The target was an SRPBCC family protein from Cytophagaceae, possibly a single domain of it. The site lay along a short helix near its N-terminus, together with the neighbouring loops and strand.

Target sequence: MPSFRVETLINSPIDYVWALFDQDLLAKLSPPFPPISINRFDGCNKGDLVQLEIKLGFFSLYWDSEITEDFQGEDIIYFIDEGTRIPLGITNWKHHHILEKRNAQQTMVIDQISYSTSSKFLDILLYPLLWGMIIYRKPFYQSLLTLR

Starting minibinder, 71 residues: MRRIDGPDFTLTVTRTPAPRPAPLSVESFDGRHPIIRTPGAVYEIRIRGDADDAAARRAEKDALRDVIRSA

Co-folded model of the target and the binder:
């Protein structure tokens, strides 16, 4: 099962970063193409549902997930979303969203992803696309989550 | 003072005018009960009751975000 981890250091306290981890952030992390609609966003707590529609002109793909775990402590906050309907032949999707306090003024935003498909070839073929989707977030995390 | 009542908790947001301008900052005890300092005021968010319930945690997060965005 392929996995990757992307870390982004943010010059903001963990509570500030967490407060802004919402539907508006998710929308602003979307690329300009393809257009992505947020059809449902309950939140980041266990049992919450997130449903995305990727619009490709004549048809749409759907990226749906459920929050399966959440935790809020002094030095770490995390939630895990797991795919319930994921396109591109992906059969398993797990996204561990982690906020780690580095000190009173800095937070590490961590995206830890594991996925699988029906074949090793497709696993390898999709890796750079999925990794690139997450790397794309880094400058937006910094611009949107940094204390002004 | 603002008050939000849930089934098993009460959330309050207390605003105290600040005599000196300060840059925006956020701190909390044990990840909870945030204090937000803004150029015009100091805000304190507190929960009494079942603070660890999901509804209480959502209310606290929403209140904190509202203060941050209104500052």
């Amino acid at each position: 099962m392929p996995s990757f981890r992307v870390e982004t250091l943010i010059n903001s306290p963990i509570d500030y970063v967490w407060a802004l981890f919402d539907q508006d952030l998710l929308a602003k992390l979307s690329p300009p193409f393809p257009p992505i609609s947020i059809n449902r966003f309950d939140g980041c707590n266990k049992g919450d549902l997130v449903q995305l529609e990727i619009k490709l002109g004549f048809f749409s793909l759907y990226w749906d997930s459920e929050i399966t775990e959440d935790f809020q402590g002094e030095d770490i906050i995390y939630f895990i979303d797991e795919g319930t309907r994921i396109p591109l032949g992906i059969t398993n999707w797990k996204h561990h969203h982690i906020l780690e306090k580095r000190n009173a003024q800095q937070t590490m935003v961590i995206d830890q992803i594991s996925y699988s498909t029906s074949s090793k070839f497709l696993d390898i073929l999709l890796y750079p696309l999925l990794w690139g989707m997450i790397i794309y977030r880094k400058p937006f995390y910094q611009s949107l989550l940094t204390l002004r | 003072m603002r008050r939000i009542d849930g089934p098993d908790f009460t959330l309050t947001v207390t605003r105290t005018p600040a005599p000196r301008p300060a840059p925006l900052s956020v701190e909390s005890f044990d990840g909870r009960h945030p204090i937000i300092r803004t150029p015009g005021a100091v805000y304190e968010i507190r929960i009494r009751g079942d603070a660890d319930d999901a509804a209480a945690r959502r209310a606290e997060k929403d209140a904190l975000r509202d203060v941050i965005r209104s500052a």

All structures and binding outcomes described here were computed, not measured.

In the starting design, the binder's helix laid Lys61, Leu64, Arg65 and Ile68 against target Asp15, Tyr16, Trp18 and Ala19. Binder Arg65 and Arg69 paired with an acidic patch at target Asp22 and Asp24, while binder Arg57 and Arg58 formed salt bridges with target Asp70 and Asp48, respectively. Alongside the helix, binder Val26 rested on target Tyr16, and binder Leu24 on target Leu147.

## Trial 1: G6Y and K61R

The swaps G6Y and K61R were predicted to weaken binding, and the starting design remained the running best. Binder position 6, in a loop, made no lasting contact as either residue. On the helix, Lys61 had lain against target Trp18 and Ala19 and hydrogen-bonded to the backbone of target Phe21. Arginine added a bond to the Trp18 backbone but gave up Ala19, and the salt bridges of binder Arg57 and Arg58 disappeared. Its broader tip may have fitted less well, although the swap was not tested alone.

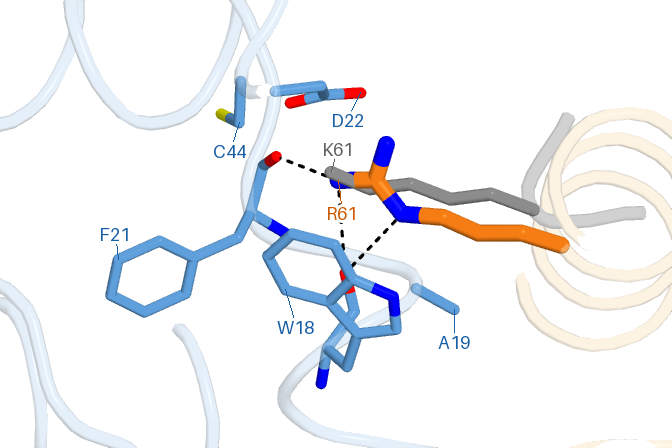
K61R beside target Trp18, Ala19 and Phe21, with the old side chain in gray, the new one in orange and target residues in blue. The close-ups each come from a single predicted structure, whose polar contacts are dashed; the text goes by what most predictions agree on, which may be fewer bonds.

## Trial 2: S28P and K61R

Combining S28P with K61R gave a far poorer predicted binder. Ser28, on the binder's third strand, had hydrogen-bonded to target Asp15; in a shifted pose, proline met target Ala104 instead. Binder Arg61 behaved as before. Proline lacks a backbone amide hydrogen and may have distorted the strand.

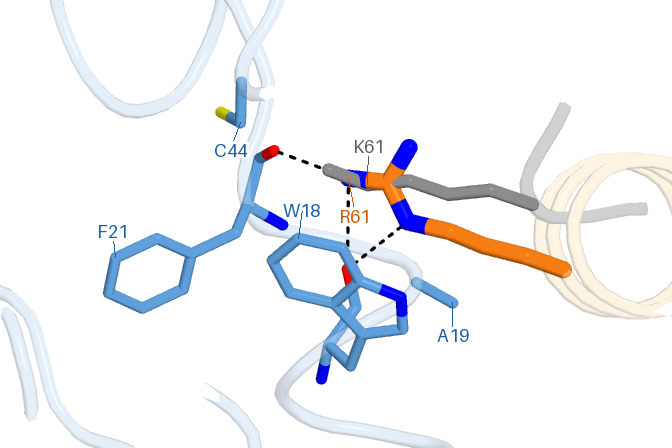
K61R with target Trp18, Ala19, Phe21 and Cys44.

## Trial 3: L24A and K61R

L24A with K61R was predicted to be severely damaging. Leu24, in a binder loop, had nestled against target Leu147, whereas alanine only grazed target Leu147 and Arg148. Binder Arg61 again lost target Ala19. The setback exceeded that of trial 1, suggesting that the loop's hydrophobic contact mattered.

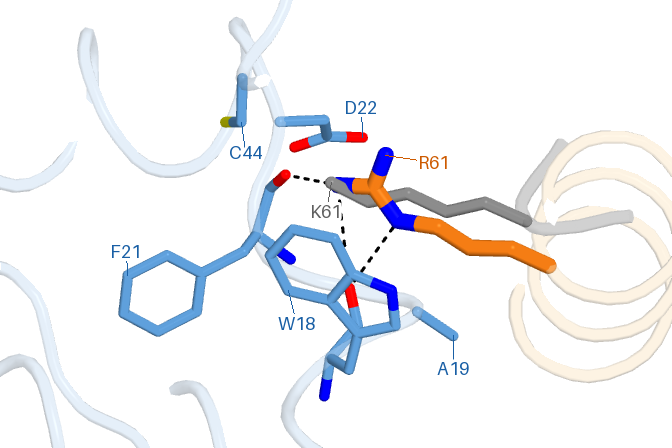
K61R near target Trp18, Ala19, Phe21 and Asp22.

## Trial 4: K61I and R69F

The helix swaps K61I and R69F were predicted to weaken binding greatly. The variant could not be placed reliably, so its contacts were unknown. Isoleucine could not supply lysine's hydrogen bond to the backbone of target Phe21, nor phenylalanine the salt bridges to target Asp22 and Asp24. Either loss could have contributed.

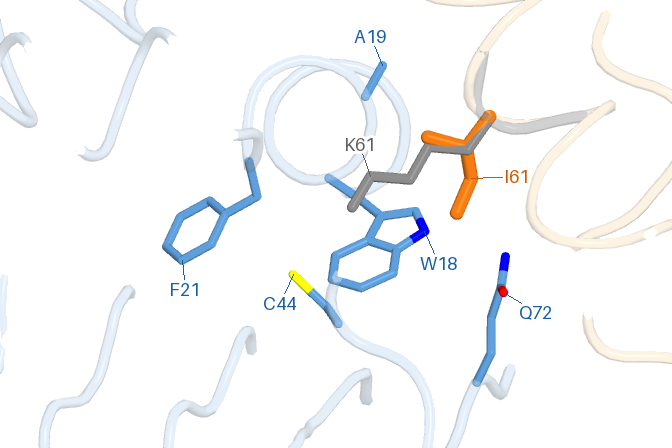
K61I laid onto the earlier design's pose, near target Trp18, Ala19 and Phe21.

## Trial 5: L24P, P34F, G40R and D53S

Together, L24P, P34F, G40R and D53S were predicted to be tolerated, but brought no clear gain and were not kept. Binder Pro24 held on to target Leu147 and also met Arg148, so its ring apparently provided packing that alanine could not. Phe34, on the binder's fourth strand, newly reached target Asp15, while loop positions 40 and 53 stayed off the interface. Binder Arg69 gained packing, but Arg58 and Arg65 lost hydrogen bonds, and these effects may have cancelled.

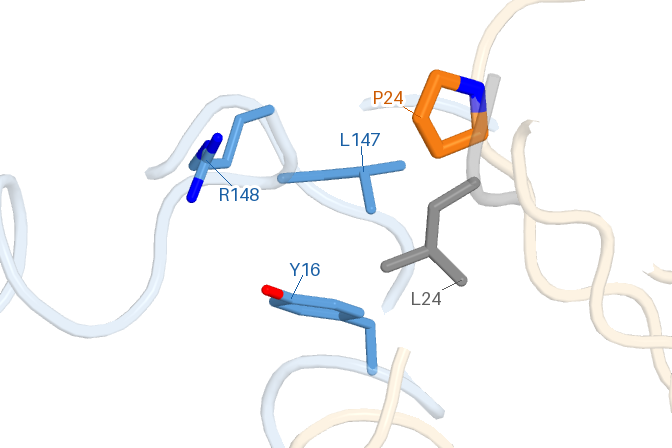
L24P with target Tyr16, Leu147 and Arg148.

## Trial 6: A54H and R58D

A54H and R58D, early in the binder helix, were predicted to strengthen binding, and this variant became the running best. Alanine had only brushed target Asn45; histidine lay against both Asn45 and Asp70 and hydrogen-bonded to the latter. Binder Asp58 retained the hydrogen bond to Asn45 but gave up arginine's salt bridge to target Asp48. Elsewhere, binder Arg57 lost its salt bridge and the backbone of binder Ile68 bonded to target Arg148. The gain could not be assigned to either swap alone.

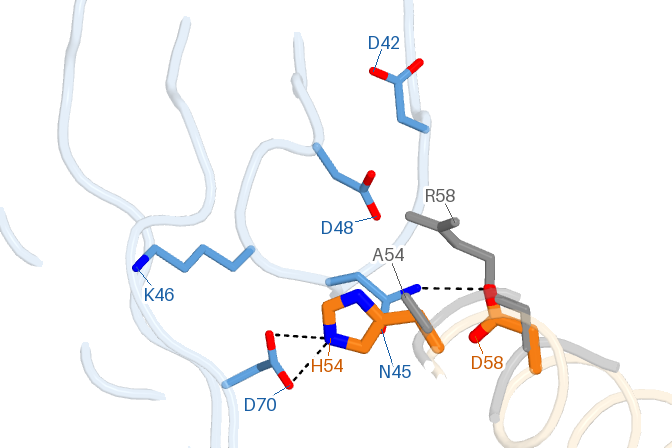
R58D and A54H among target Asn45, Lys46, Asp48 and Asp70.

## Trial 7: P34L and E60R

Adding P34L and E60R was predicted to be advantageous, and both were carried forward. Neither binder position had been in regular contact with the target. Leu34 now leaned on target Asp15, and Arg60, on the helix, hydrogen-bonded to target Gln72. Binder Leu24 also reached target Tyr16, and binder Arg57 recovered its salt bridge. Replacing a negative charge with a positive one plausibly suited this acidic surface, though the added packing may also have helped.

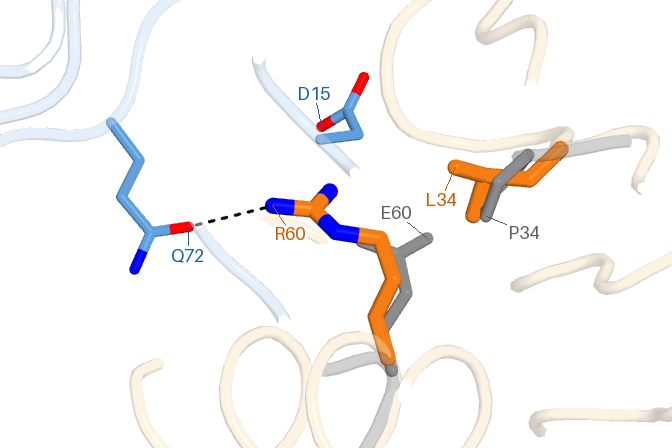
E60R and P34L with target Asp15 and Gln72.

## Trial 8: S28A, T38S, G40R and R57L

S28A, T38S, G40R and R57L yielded a better predicted binder, which became the running best. On the helix, Leu57 kept arginine's packing against target Gln72 without the salt bridge to target Asp70. Binder Ala28 lost the hydrogen bond to target Asp15, and binder positions 38 and 40 stayed clear of the target. These contacts did not explain the gain, but indicated that neither polar interaction was essential. In this design, binder Arg60 formed a salt bridge with target Asp15.

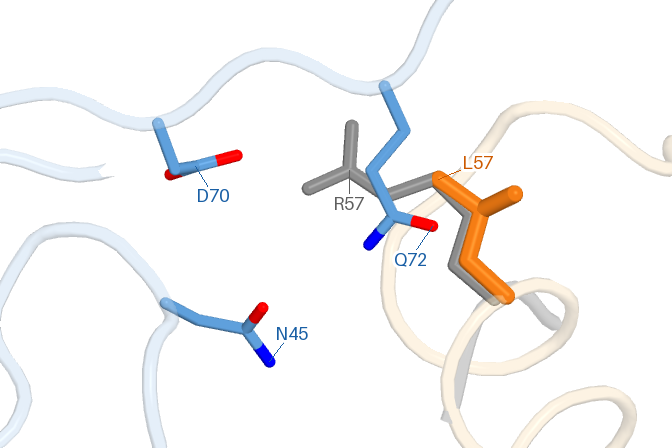
R57L beside target Asn45, Asp70 and Gln72.

## Trial 9: R60L, L64Y, I68M and R69V

The helix swaps R60L, L64Y, I68M and R69V were predicted to be highly damaging. The binder moved to another surface, with Leu60 on target Tyr127 and Trp131, Tyr64 on target Ile124 and Pro128, and Met68 on target Phe121; Val69 found no partner. Removing the arginines that had paired with target Asp15, Asp22 and Asp24, while enlarging position 64, probably spoiled the match to the original site.

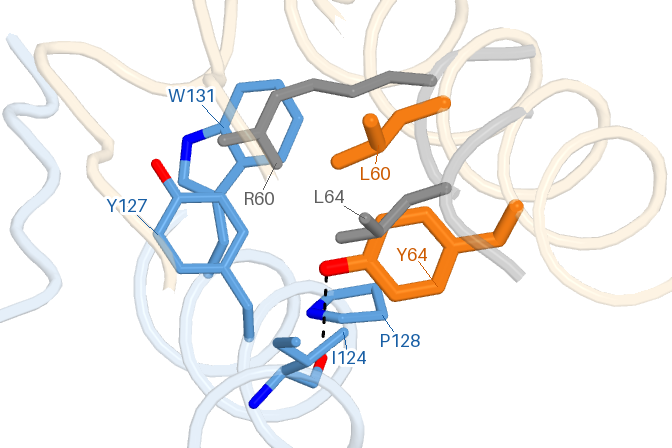
L64Y and R60L near target Ile124, Tyr127, Pro128 and Trp131, with the old binder laid onto the new pose.

## Trial 10: I36V and D58Q

I36V and D58Q left predicted binding about the same and were not adopted. Position 36, on the binder's fourth strand, had no stable contact before or after. Binder Gln58 hydrogen-bonded to target Asn45 as aspartate had, suggesting that a negative charge was unnecessary there.

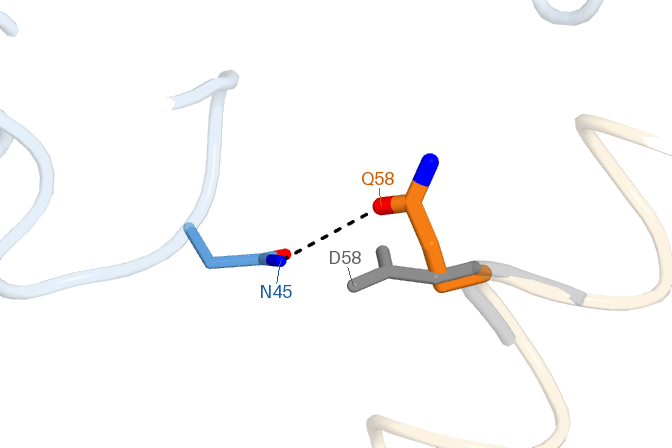
D58Q with target Asn45.

## Trial 11: H54A and D58Q

H54A with D58Q was predicted to be tolerated, and the running best stood. Binder Gln58 again bonded to target Asn45, but Ala54 lost histidine's contacts with target Asn45 and Asp70. Those contacts therefore seemed dispensable. The gain in trial 6 may have owed more to removing binder Arg58, although the surrounding residues had since changed.

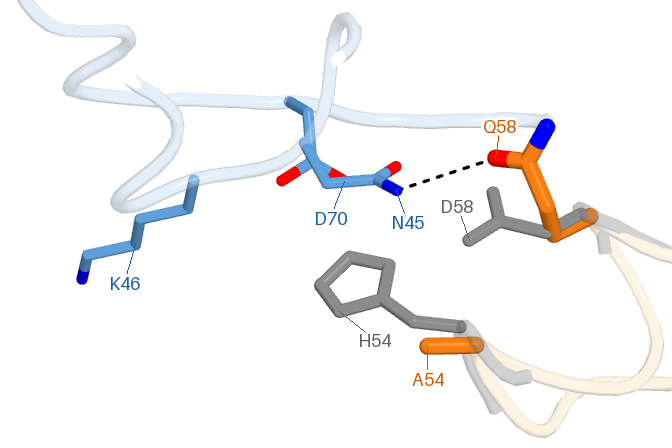
H54A and D58Q near target Asn45, Lys46 and Asp70.

## Trial 12: S25I and L64R

S25I and L64R were predicted to weaken binding sharply, and no dependable pose emerged. Ser25, on the binder's third strand, had only skimmed target Leu147, whereas Leu64 had sat on target Asp15 and Ala19 in the middle of the interface. A long, charged side chain in that central position was the likelier cause, though it was not isolated.

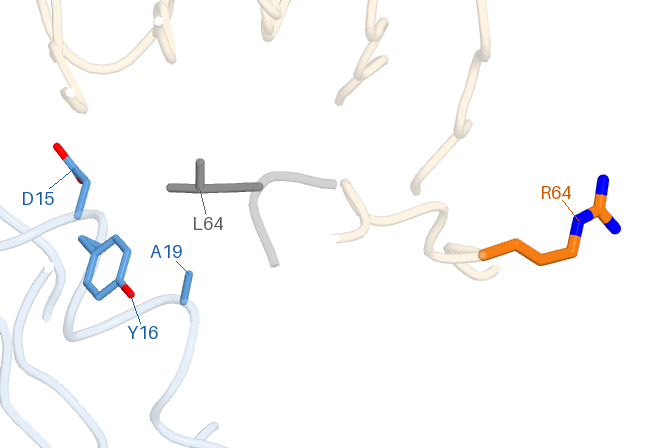
L64R laid onto the earlier design's pose, beside target Asp15, Tyr16 and Ala19.

## Trial 13: R37D and D53S

The pair R37D and D53S was predicted to be neutral and was not retained. Neither binder position, one in the fourth strand and one in the loop before the helix, engaged the target in either form. That probably explained why even a charge reversal made little difference.

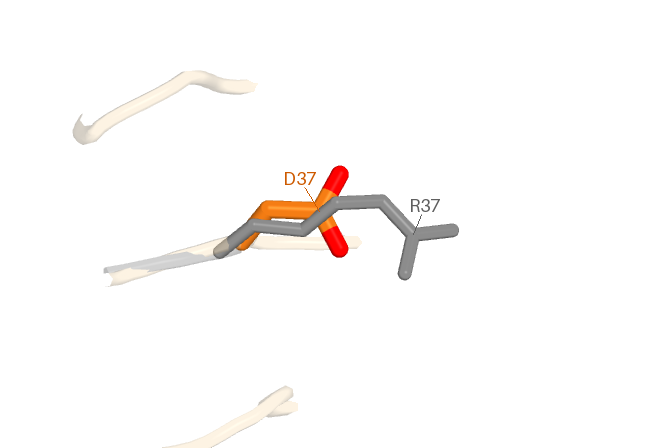
R37D, with no target residue close enough to be drawn.

## Trial 14: K61F and L64F

K61F and L64F produced a much poorer predicted binder, whose placement was uncertain. Binder Lys61 and Leu64 had both fitted against target Ala19. Rigid aromatic rings may have been too bulky for this close approach of the helices, and phenylalanine could not replace lysine's bond to the backbone of target Phe21.

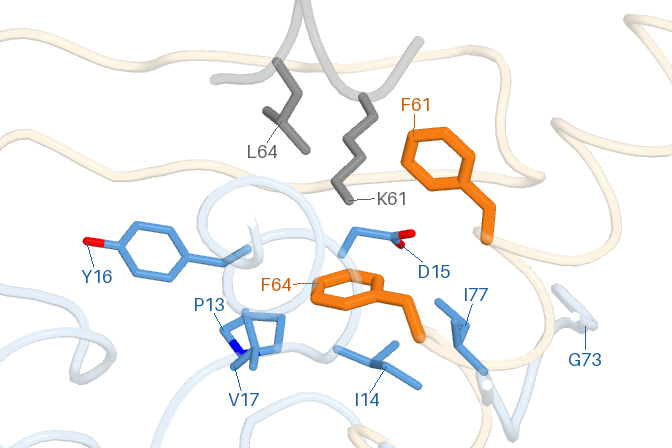
L64F and K61F laid onto the earlier design's pose, near target Pro13, Asp15 and Tyr16.

## Trial 15: L34F, L57I, K61E and R65K

The set L34F, L57I, K61E and R65K was predicted to be very damaging, leaving no trustworthy pose. Binder positions 34 and 57, which had met target Asp15 and Gln72, remained hydrophobic. Glutamate, however, put a negative charge where binder Lys61 had donated a hydrogen bond to the target backbone, making it the leading suspect. Lysine may also have failed to reproduce the hold of binder Arg65 on target Asp22 and the Ala19 backbone.

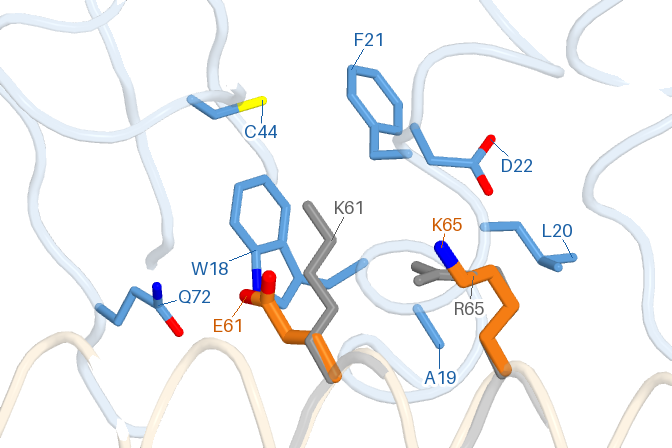
K61E and R65K laid onto the earlier design's pose, with target Trp18, Ala19, Phe21 and Asp22.

## Trial 16: L64K and R65H

With L64K and R65H, predicted binding was far weaker, and the new contacts could not be resolved. Lysine introduced charge where binder Leu64 had covered target Asp15 and Ala19. Histidine, shorter than arginine and mostly uncharged, was unlikely to preserve the salt bridge from binder position 65 to target Asp22.

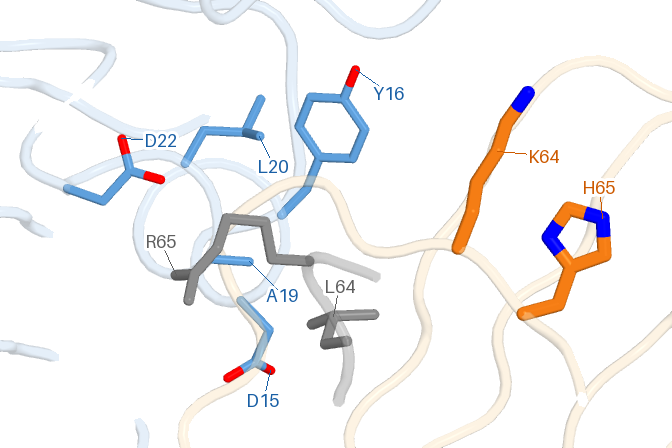
R65H and L64K laid onto the earlier design's pose, near target Asp15, Ala19 and Asp22.

## Trial 17: L24A, A28R, L57V and D58S

L24A, A28R, L57V and D58S made a far poorer predicted binder. Binder Arg28 formed salt bridges with target Asp15 and Glu74, and binder Val57 still met target Gln72, but the pose shifted. Binder Val26 left target Tyr16, binder Lys61 left target Ala19, and the shortened residues at 24 and 58 scarcely reached target Leu147 and Asn45. The new charge pairs apparently did not compensate for the disturbed packing.

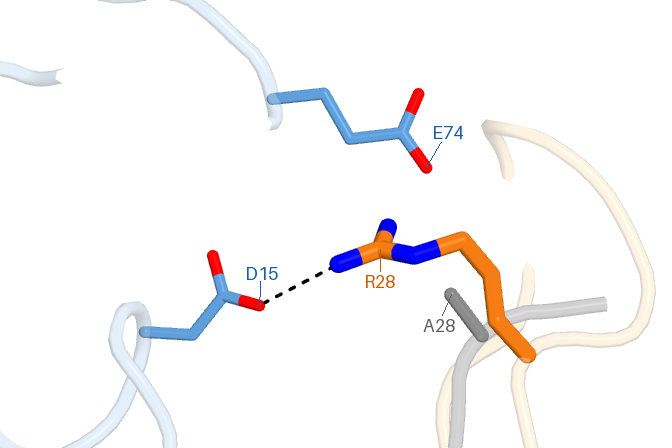
A28R with target Asp15 and Glu74, the old binder laid onto the new pose.

## The final design

The best design overall came from trial 8 and was a far better predicted binder than the start. It carried S28A, P34L, T38S, G40R, A54H, R57L, R58D and E60R.

Final sequence: MRRIDGPDFTLTVTRTPAPRPAPLSVEAFDGRHLIIRSPRAVYEIRIRGDADDHAALDARKDALRDVIRSA

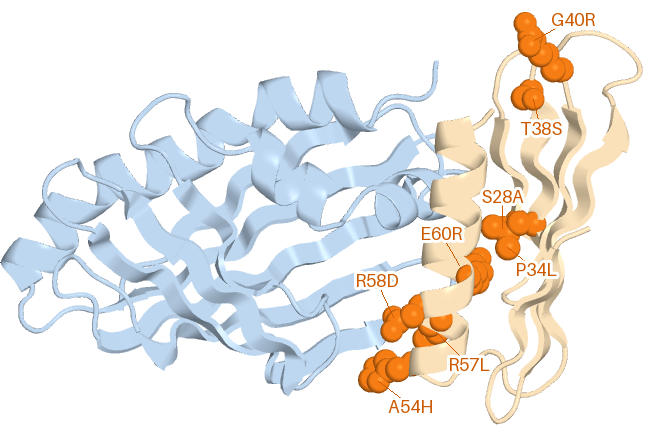
The whole final complex, with the target in pale blue, the binder in pale orange and side chains that differ from the start as orange spheres.

## What the predictions favored

The predictions favored a binder helix with an aliphatic centre flanked by basic residues. Lys61 lay on target Trp18 and Ala19 and bonded to the Phe21 backbone, Leu64 covered target Asp15 and Ala19, and Ile68 met target Tyr16. Binder Arg60, Arg65 and Arg69 matched the target's Asp15, Asp22 and Asp24. Beside the helix, nonpolar support came from binder Val26 on target Tyr16 and from leucine or proline at binder position 24 on target Leu147.

The predicted gains came from combined swaps around this core, including leucines at binder positions 34 and 57 and arginine at 60. The rim was permissive: position 58 accepted aspartate or glutamine as a partner for target Asn45, and position 54 accepted histidine or alanine.

The predictions disfavored every variant that replaced binder Lys61, Leu64, Arg65 or Arg69, shortened Leu24 to alanine, or put proline or arginine at position 28. Because those swaps always came with others, their individual costs remained inferences, best supported at positions 61 and 64.